# Fitting an antibody to Babesia programmed cell death protein 5

The starting antibody covers a helical surface of programmed cell death protein 5 from Babesia, where greasy side chains lie among polar ones. The binder is an Fv, the paired variable domains of a heavy and a light chain. Every structure and binding outcome here comes from computation, and none from measurement.

Target sequence, possibly one domain of the protein: MDGMDFNAAAQNAQATAQNKQEEEAKRESLMEARRMTLRTLLTVEAQERLNRIAIVKPDKALKIENYLLQTVFAAGRRNKMDDSELKHLIEVMSGGNTSTISNIKVCCIIR

Starting Fv: VH: EVQLVESGGGLVQPGGSLRLSCAASGFDILFYEIHWVRQAPGKGLEWVASINPLALSTSYADSVKGRFTISADTSKNTAYLQMNSLRAEDTAVYYCARQTREGFLYWGQGTLVTVSS VL: DIQMTQSPSSLSASVGDRVTITCRASQSIGTGVAWYQQKPGKAPKLLIYSADKRQSGVPSRFSGSRSGTDFTLTISSLQPEDFATYYCQQSVTPVRTFGQGTKVEIK

Predicted complex (target, then binder):
């Protein structure tokens, strides 16, 4: 066996490990940025409801979070969403009509 | 200073592909919505696509769904528009813009895409 | 999708004229309308946001208003530099929508 082959394999493994560490750090930074932003959009009680949903149905919670994070740049919303407003949003999103979801975002959030 | 610079425009045959870039400086695109808006010669503004990296969300105009893909590489602070199955009606100047709470406050100067035999 | 119907498609006016451009949304969008000015060969410039708020650096002769789903851009006394094309835009949904544009030309 050539010692160059072993050295090249070790260098490739180190580069792969460094890339994995960098990707994990980027993911953690993204997740922290999401959490910080969501805290500005929700009252404490609403945030606690969303946290409970995330434990039981993480895919559902992700969809709710993505929707809320989109509203940062949509016109109209200035105040934190309270728990009753969040419950209503969740009911609307559970309706299963994707074309209606776009129109519901405008009507239900703005009022 | 906030700047957006588009690149990658050019001449391409119908059915071809092209990738546009929107290089951002003065802000981190991770935290902002980037939009593509196009304008055919002598015509009005047409919204094309958006990406919100924080919200893990993309949106597309019906006219480009299935053919165009918007993406972002936050390590390069750059958004992209991959355009496939290009048609003559895709001929336009393509702008990228950053959404603020006020609206599209920051625009690049545009890059021309011409789809012609 | 929310349609934005802008009128007129063009108009001719003289310096000093009062110019009014309208835009109607296909559904309720609150105050979620912006107005842009575009000159030939240039990117659009934001003039008005939230239906009636002027962007920084925009002259006071530009104003916006809303009545229900009808939105209006007014130029109270047209200046030579105001000959341009104007667009309304809704920004309340992820899919943004522009009006068709209004070209303001010298008479």
């Amino acid at each position: 066996m050539d010692g160059m082959d072993f050295n090249a394999a070790a260098q490739n493994a180190q580069a792969t490990a460094q890339n994995k560490q960098e990707e994990e750090a980027k993911r953690e930074s993204l997740m922290e940025a999401r959490r910080m932003t969501l805290r500005t959009l929700l009252t404490v009680e609403a945030q606690e409801r969303l946290n409970r949903i995330a434990i039981v149905k993480p895919d559902k919670a992700l969809k709710i979070e993505n929707y809320l994070l989109q509203t940062v740049f949509a016109a109209g919303r200035r105040n934190k969403m309270d728990d009753s407003e969040l419950k209503h949003l969740i009911e609307v999103m559970s309706g299963g009509n994707t074309s209606t979801i776009s129109n519901i975002k405008v009507c239900c959030i703005i009022r | 200073e906030v700047q957006l610079v588009e690149s990658g425009g050019g001449l391409v045959q119908p059915g071809g592909s092209l990738r546009l870039s929107c290089a951002a400086s003065g802000f981190d695109i991770l935290f902002y919505e980037i939009h593509w808006v196009r304008q055919a010669p002598g015509k009005g503004l047409e919204w094309v696509a958006s990406i919100n990296p924080l919200a893990l969300s993309t949106s597309y105009a019906d006219s480009v769904k299935g053919r165009f893909t918007i993406s972002a590489d936050t390590s390069k602070n750059t958004a992209y528009l991959q355009m496939n199955s290009l048609r003559a009606e895709d001929t336009a100047v393509y702008y990228c813009a950053r959404q603020t709470r006020e609206g599209f406050l920051y625009w690049g100067q545009g890059t021309l895409v011409t789809v012609s035999s | 999708d929310i349609q934005m119907t802008q009128s007129p498609s063009s108009l001719s006016a003289s310096v000093g004229d009062r110019v009014t451009i309208t835009c109607r949304a296909s559904q309720s969008i609150g105050t979620g309308v912006a107005w842009y000015q575009q000159k030939p060969g240039k990117a659009p410039k934001l003039l008005i946001y939230s239906a009636d708020k002027r962007q920084s650096g925009v002259p006071s002769r530009f104003s916006g208003s809303r009545s229900g789903t009808d939105f209006t851009l007014t130029i109270s006394s047209l200046q030579p530099e105001d000959f341009a094309t104007y667009y309304c835009q809704q920004s309340v949904t992820p899919v943004r929508t522009f009006g068709q544009g209004t070209k303001v030309e010298i008479k």

Binder residues carry H: for the heavy chain or L: for the light, and target residues have no prefix. Numbering is sequential along each chain rather than following an antibody scheme.

Initially, heavy-chain binding loops (CDRs) hold the target. CDR-H2 lies across Ala33, Arg34, Thr37, Asn66, Leu69 and Gln70, while CDR-H1 reaches Ala33 and, with CDR-H3, Phe73. Each variant is made from and compared with the parent sequence, meaning the best design so far.

## The heavy-chain loops and the target's helices

Q: H:Leu54 in CDR-H2 nestles among Ala33, Arg34, Thr37 and Leu69, with a backbone hydrogen bond to Arg34. L:Ser91 and L:Thr93 in CDR-L3 have no steady contacts. What is the expected effect of H:Leu54Tyr/L:Ser91Phe/L:Thr93Asn on binding?

A: It is expected to diminish binding greatly, and the parent sequence stays. No reliable pose emerges. Tyrosine's long, rigid side chain may fit poorly where leucine sits, although the light-chain changes could also be responsible.

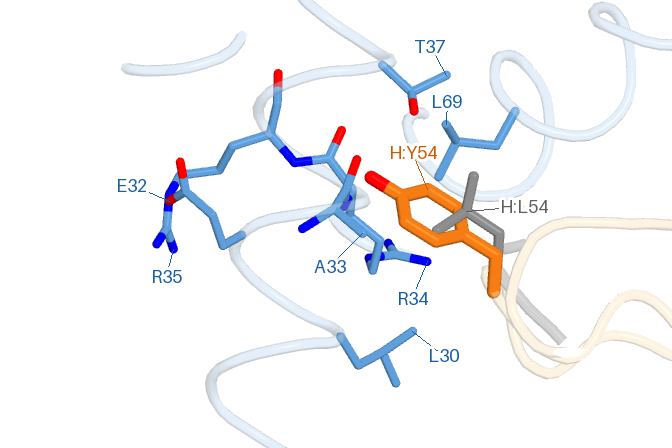
H:Leu54Tyr laid onto the parent's pose near Ala33, Arg34, Thr37 and Leu69, with the old side chain gray, the new one orange and target residues blue. Dashes in these pictures mark polar contacts in a single prediction; only those that persist from model to model count as bonds in the text.

Q: Neither H:Glu102 in CDR-H3 nor L:Ser91 steadily touches the target. With H:Glu102Tyr/L:Ser91Tyr, would the binder hold on more firmly?

A: No, less firmly, by prediction, so neither change is kept. The binder cannot be placed with confidence, and since neither old residue held the target, the contacts offer no explanation.

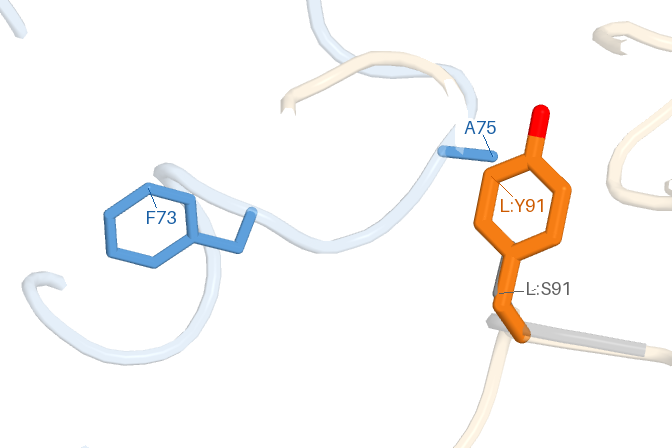
L:Ser91Tyr laid onto the parent's pose, with Phe73 and Ala75.

Q: In CDR-H1, H:Phe31 rests against Ala33, and H:Glu33 grazes Gln70 and Phe73. Is H:Phe31Tyr/H:Glu33Asp favourable or unfavourable for binding?

A: Neither; it looks neutral in the prediction, and the parent sequence stays. The pose shifts, H:Tyr31 meets Phe73 instead of Ala33, and the shorter H:Asp33 finds no steady partner. Trading one nonpolar contact for another seems to gain little.

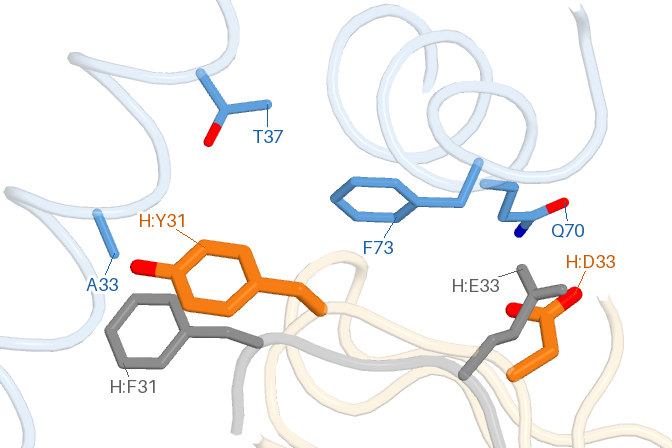
H:Phe31Tyr/H:Glu33Asp with Ala33, Thr37, Gln70 and Phe73.

Q: H:Leu56 in CDR-H2 skims Leu30, Arg34, Leu62 and Asn66. H:Ser57 lies against Gln70 and hydrogen-bonds to it, while L:Gln27 in CDR-L1 has no steady contact. Up, down, or flat: binding after H:Leu56Phe/H:Ser57Ala/L:Gln27Phe?

A: Predicted flat, so nothing carries forward. In a shifted pose, H:Phe56 covers Leu30, Met31 and Arg34, and L:Phe27 finds Ile104. H:Phe31 and H:Leu54 gain Phe73, and H:Asn52 bonds to the backbone of Leu69. However, H:Tyr32 loses Phe73, and H:Ala57, lacking a hydroxyl, only brushes Gln70. The gains and losses may cancel.

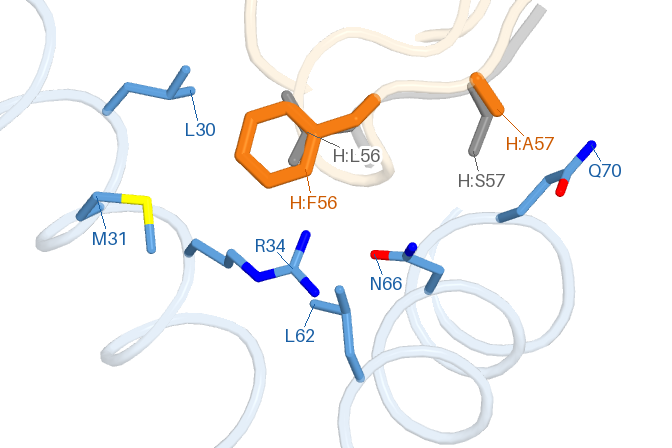
H:Leu56Phe/H:Ser57Ala with Leu30, Met31, Arg34, Asn66 and Gln70.

Q: H:Ala55 sits against Asn66, Leu69 and Gln70, and H:Gln99 in CDR-H3 against Phe73. L:Ser28 in CDR-L1 has no steady partner. What should H:Ala55Gln/H:Gln99Leu/L:Ser28Arg do to binding?

A: It is expected to weaken binding sharply, and is dropped. No trustworthy pose is found. Alanine lets a loop lie close to a helix, so glutamine may need more room than this spot offers, though that change is not tested alone.

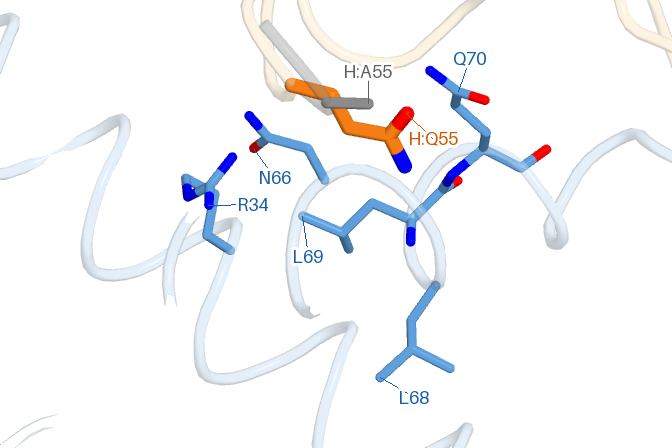
H:Ala55Gln laid onto the parent's pose beside Asn66, Leu69 and Gln70.

Q: H:Tyr32 in CDR-H1 leans on Phe73. Would H:Tyr32Met give a firmer hold?

A: Yes, a firmer one is predicted, and this variant becomes the parent sequence. Yet H:Met32 has no steady target contact, and as the pose shifts, H:Ala55 leaves Asn66 and H:Ser57 draws back from Gln70. The gain belongs to this single change, but the contacts do not explain it.

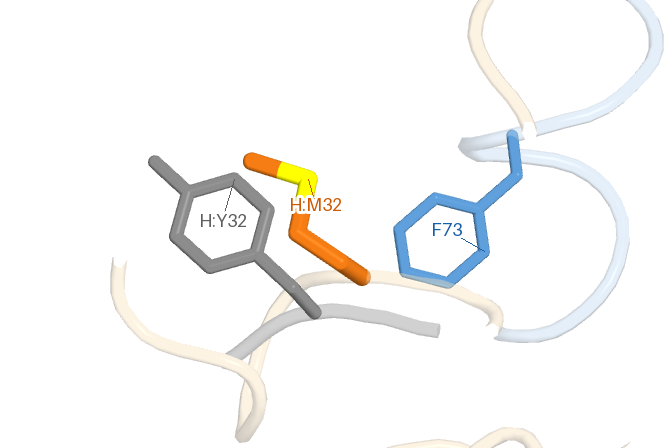
H:Tyr32Met with Phe73.

Q: H:Phe31 still touches Ala33, and H:Leu54 keeps its place among Ala33, Arg34, Thr37 and Leu69. H:Ile51 in CDR-H2 has no steady contact. How would you class H:Phe31Ala/H:Ile51Ser/H:Leu54Asn: favourable or unfavourable?

A: Strongly unfavourable in the prediction, and it is discarded. The pose becomes uncertain. All three changes remove hydrophobic bulk, and the loss probably matters most where it had covered the target, at H:31 and H:54.

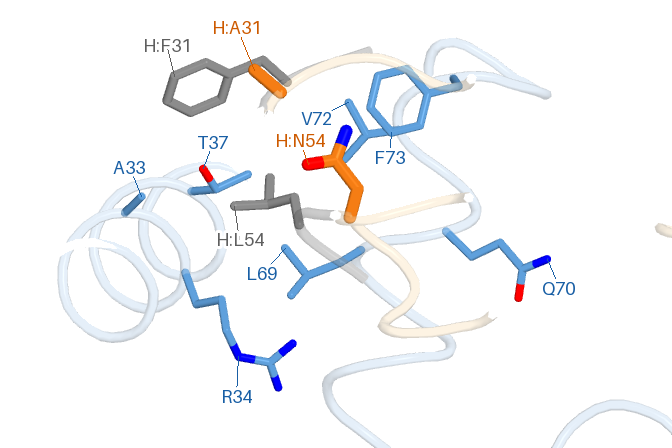
H:Leu54Asn/H:Phe31Ala laid onto the parent's pose near Ala33, Arg34, Thr37 and Leu69.

Q: H:Phe31 meets Ala33, whereas H:Arg101 in CDR-H3 holds nothing steadily. Does binding go up, down, or stay flat after H:Phe31Met/H:Arg101Trp?

A: Down, as computed, so the parent sequence stands. H:Met31 only grazes Ala33, and H:Trp101 only grazes Phe73 and Arg77. The shifted pose brings H:Leu30 onto target Leu30 and H:Ala55 back to Asn66, apparently without compensating. A broad ring may cover Ala33 better than a flexible chain does.

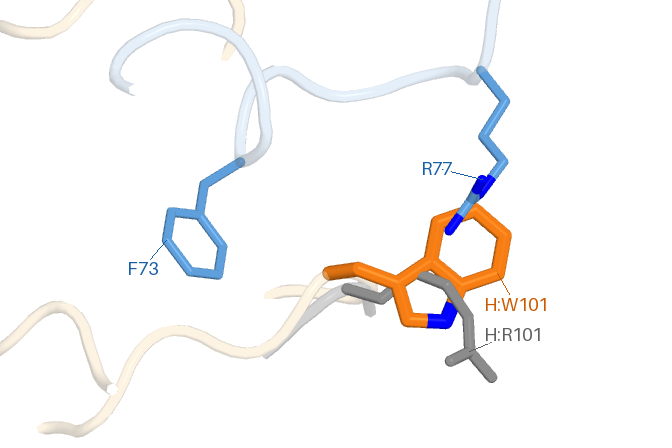
H:Arg101Trp with Phe73 and Arg77, the old binder laid onto the new pose.

## CDR-H2 and its neighbours

Q: H:Met32 and the CDR-L3 residue L:Pro94 lack steady contacts, while H:Leu54 spans Ala33, Arg34, Thr37 and Leu69. What effect do you expect from H:Met32Leu/H:Leu54Thr/L:Pro94Thr?

A: Binding is expected to fall steeply, and the changes are left behind. There is no dependable pose. Threonine is shorter and more polar than leucine and probably cannot span the same surface, though the other changes may contribute.

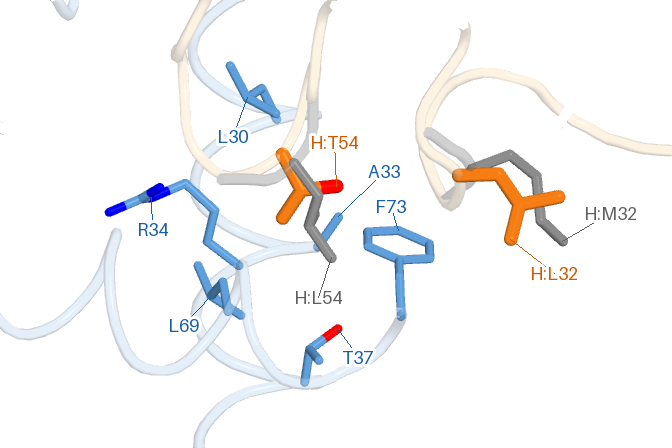
H:Leu54Thr/H:Met32Leu laid onto the parent's pose near Ala33, Arg34, Thr37, Leu69 and Phe73.

Q: Within CDR-H2, H:Asn52 brushes Gln70, H:Leu56 now presses against Arg34, and H:Thr58 has no steady partner. Would the binder grip more firmly with H:Asn52Asp/H:Leu56Gln/H:Thr58Ile?

A: No, far less firmly, according to the prediction, and the parent sequence remains. The complex has no convincing arrangement. Aspartate may be costly to bury near Gln70, and glutamine may suit the hydrocarbon stem of Arg34 less well than leucine.

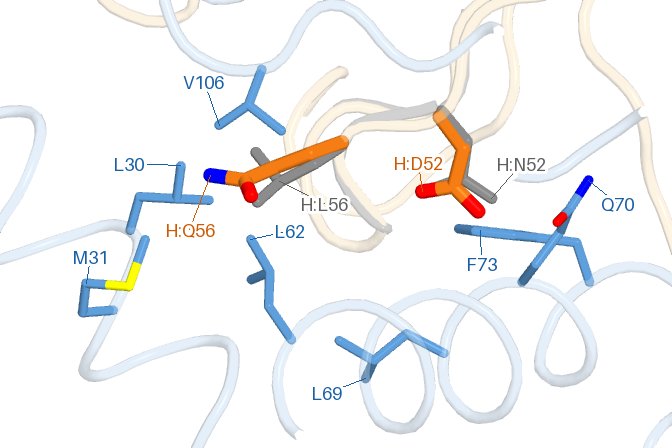
H:Leu56Gln/H:Asn52Asp laid onto the parent's pose near Leu30, Leu62, Leu69 and Gln70.

Q: H:Pro53 lightly touches Leu30, H:Leu56 lies against Arg34, and H:Ser57 skims Gln70 and Ile104. Is H:Pro53Leu/H:Leu56Lys/H:Ser57Asp favourable or unfavourable?

A: It is predicted to be highly unfavourable, and is not kept. Again the binder has no reliable placement. Lysine could repel Arg34, and both new charges would resist being shielded from water, but the causes cannot be separated.

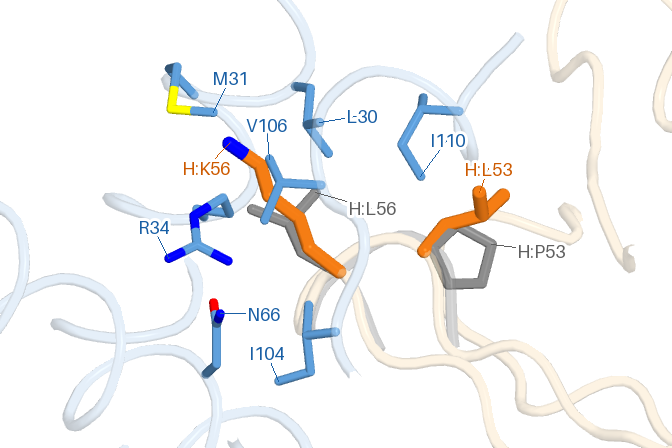
H:Leu56Lys/H:Pro53Leu laid onto the parent's pose near Leu30, Met31, Arg34 and Asn66.

Q: H:Thr58 makes no steady contact. Up, down, or flat after H:Thr58Leu?

A: Flat in the model, leaving the parent sequence in place. H:Leu58 reaches Ile104, and the pose shifts to put H:Leu30 against target Leu30 and H:Ala55 against Asn66. An added hydrophobic contact evidently need not improve a design.

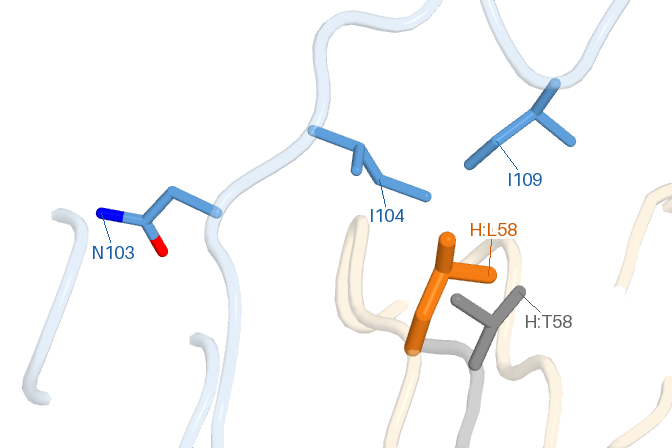
H:Thr58Leu with Asn103, Ile104 and Ile109.

## Both sides of the interface

Q: In CDR-L3, none of L:Ser91, L:Val92 and L:Pro94 steadily touches the target. What is the expected effect of L:Ser91Tyr/L:Val92Tyr/L:Pro94Asn?

A: It is expected to enhance binding, and all three changes enter the parent sequence. In a shifted pose, both tyrosines settle against Cys107, and L:Asn94 brushes Gln70, Ser102 and Asn103. L:Thr93 gains Asn103, and H:Ala55 regains Asn66. The large rings probably give the light chain a foothold on the target's C-terminal stretch. L:Ser91Tyr fared poorly alongside H:Glu102Tyr in an earlier parent, so its value may depend on context.

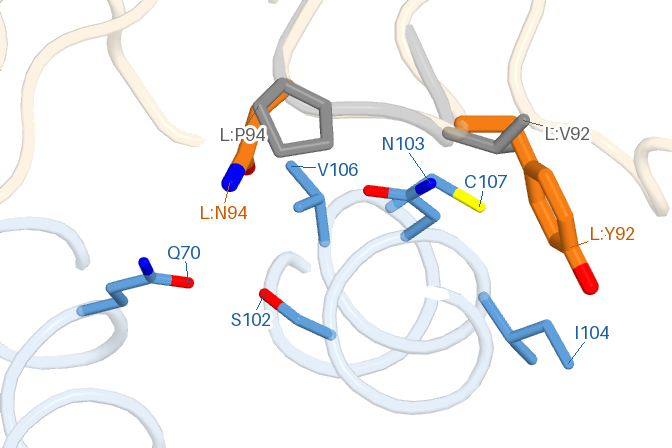
L:Pro94Asn/L:Val92Tyr with Gln70, Ser102, Asn103 and Cys107, the old binder laid onto the new pose.

Q: H:Asn52 just reaches Gln70, and L:Gly32 in CDR-L1 just reaches Cys107. Would H:Asn52Met/L:Gly32Phe make the hold firmer?

A: Yes, the prediction is for a firmer hold, and both changes carry forward. The pose adjusts, with H:Met52 lying along Leu69, Gln70 and Phe73, and L:Phe32 against Cys107. Each appears to fill a gap with nonpolar surface, though their shares of the gain are unknown.

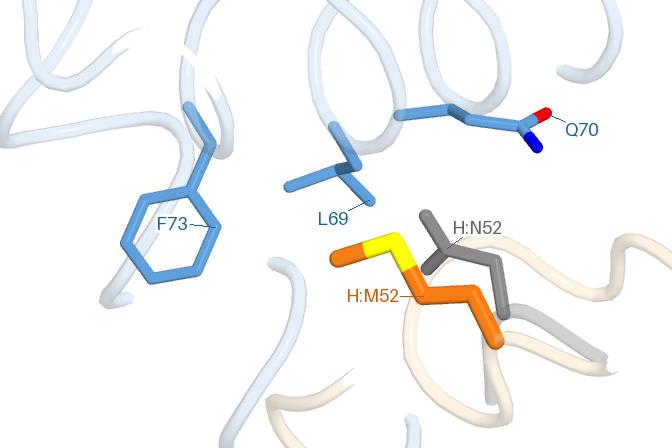
H:Asn52Met with Leu69, Gln70 and Phe73.

Q: H:Met52 now covers Leu69, Gln70 and Phe73, and L:Phe32 covers Cys107. Favourable or unfavourable: H:Met52Leu/L:Phe32His?

A: Markedly unfavourable, as modelled, so methionine and phenylalanine stay. The pose moves, H:Leu52 only skims Leu69, Gln70 and Ala74, and L:His32 has no steady contact. Branched leucine may lack methionine's reach and flexibility, while histidine offers a smaller, more polar ring.

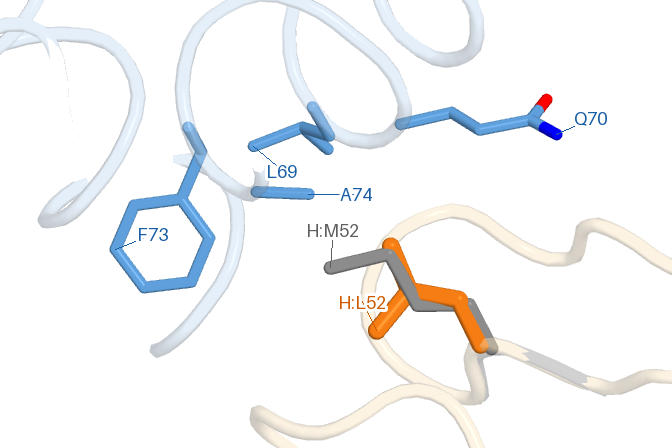
H:Met52Leu with Leu69, Gln70, Phe73 and Ala74.

Q: H:Leu54 now touches Phe73 as well as Ala33, Arg34, Thr37 and Leu69, and L:Tyr92 rests on Ile104. Is binding up, down, or flat after H:Leu54Val/L:Tyr92Phe?

A: Predicted down, and the parent sequence is retained. H:Val54 keeps only Arg34, including the backbone hydrogen bond. L:Phe92 still meets Ile104, and H:Arg101 gains a hydrogen bond to the backbone of Ala75. The lost contacts point to valine as the likelier cause: it is hydrophobic but seems too short.

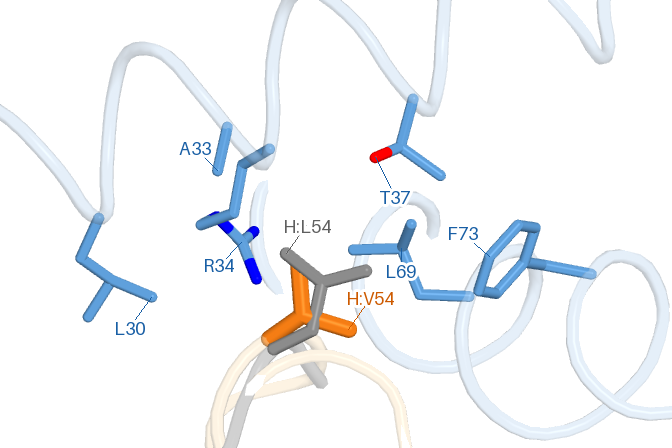
H:Leu54Val with Ala33, Arg34, Thr37, Leu69 and Phe73.

Q: H:Leu30 in CDR-H1 grazes target Leu30 and Ala33, while H:Leu54 bridges Ala33, Arg34, Thr37, Leu69 and Phe73. What should H:Leu30Ser/H:Leu54Tyr do to binding?

A: It is expected to diminish binding severely, and is set aside. No credible pose remains. Tyrosine at H:54 has now accompanied a large drop with different partner changes, suggesting that this site needs leucine's shape as well as its bulk.

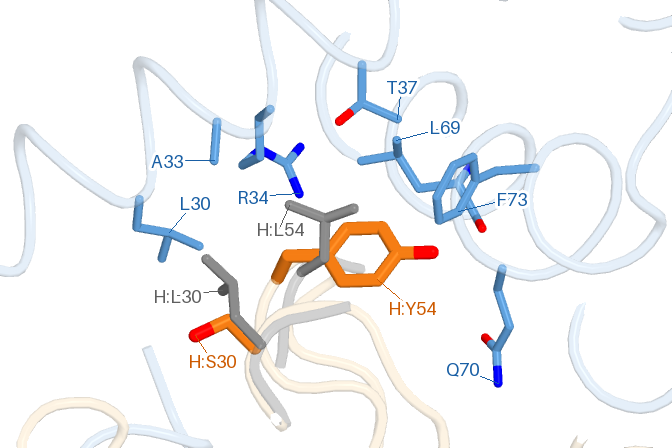
H:Leu54Tyr/H:Leu30Ser laid onto the parent's pose near Leu30, Ala33, Arg34, Thr37, Leu69 and Phe73.

Q: H:Pro53 brushes Leu30, and L:Gly30 in CDR-L1 has no steady contact. With H:Pro53Val/L:Gly30Tyr, would the binder hold on more firmly?

A: Yes, more firmly, by prediction, and both changes are kept. H:Val53 still only brushes Leu30, but L:Tyr30 lies against Val106 and Ile110. L:Phe32 gains Lys105, L:Tyr91 forms a backbone hydrogen bond with Lys105, and L:Tyr92 meets Ser102. The new contacts suggest that the tyrosine helps seat the light chain, although valine's part is not isolated.

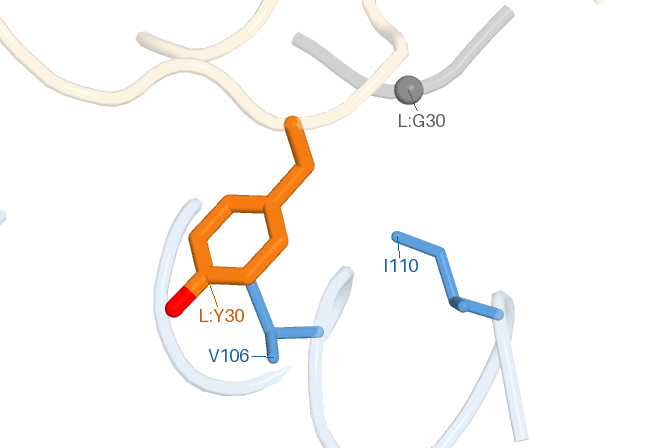
L:Gly30Tyr with Val106 and Ile110.

## The whole interface

The best design carries H:Tyr32Met/H:Asn52Met/H:Pro53Val and L:Gly30Tyr/L:Gly32Phe/L:Ser91Tyr/L:Val92Tyr/L:Pro94Asn. It is predicted to bind far better than the starting Fv, with a confidently modelled interface.

Final Fv: VH: EVQLVESGGGLVQPGGSLRLSCAASGFDILFMEIHWVRQAPGKGLEWVASIMVLALSTSYADSVKGRFTISADTSKNTAYLQMNSLRAEDTAVYYCARQTREGFLYWGQGTLVTVSS VL: DIQMTQSPSSLSASVGDRVTITCRASQSIYTFVAWYQQKPGKAPKLLIYSADKRQSGVPSRFSGSRSGTDFTLTISSLQPEDFATYYCQQYYTNVRTFGQGTKVEIK

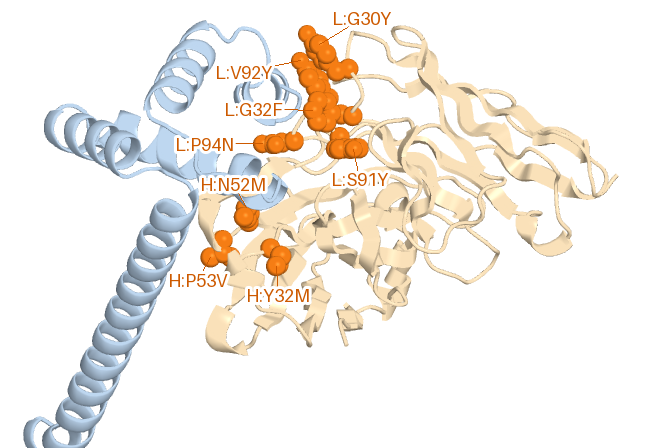
The whole final complex, with the target pale blue, the binder pale orange and side chains that differ from the start as orange spheres.

On the heavy-chain side, the predictions favor close nonpolar cover of the helices. Leucine at H:54 bridges Ala33, Arg34, Thr37, Leu69 and Phe73. Every variant replacing it fares worse, although each also carries other changes. Around it, the favored design has flexible H:Met52 and small H:Ala55 against Leu69 and Gln70, aromatic H:Phe31 over Ala33 and Phe73, and H:Leu56 against Arg34 and Asn66. H:Glu33 and H:Ser57 supply hydrogen bonds to Gln70, and H:Arg101 rests on Ala75. Methionine is preferred to tyrosine at H:32 for reasons the contacts leave open.

On the light-chain side, the predictions favor aromatic residues facing the C-terminal stretch. L:Tyr30 and L:Phe32 together cover Lys105, Val106 and Ile110. L:Tyr91 and L:Tyr92 make backbone hydrogen bonds with Lys105, the latter also engaging Ser102 and Val106, while L:Asn94 meets Ile101. L:Arg96 remains near the like-charged Lys105, a possible liability that no variant tests.

The predictions argue against shorter, more polar or aromatic replacements at H:54, against crowding H:55 or adding charges to CDR-H2, and against trading H:Met52 and L:Phe32 together for leucine and histidine. They favor hydrophobic side chains whose length and shape fit the particular patch they face.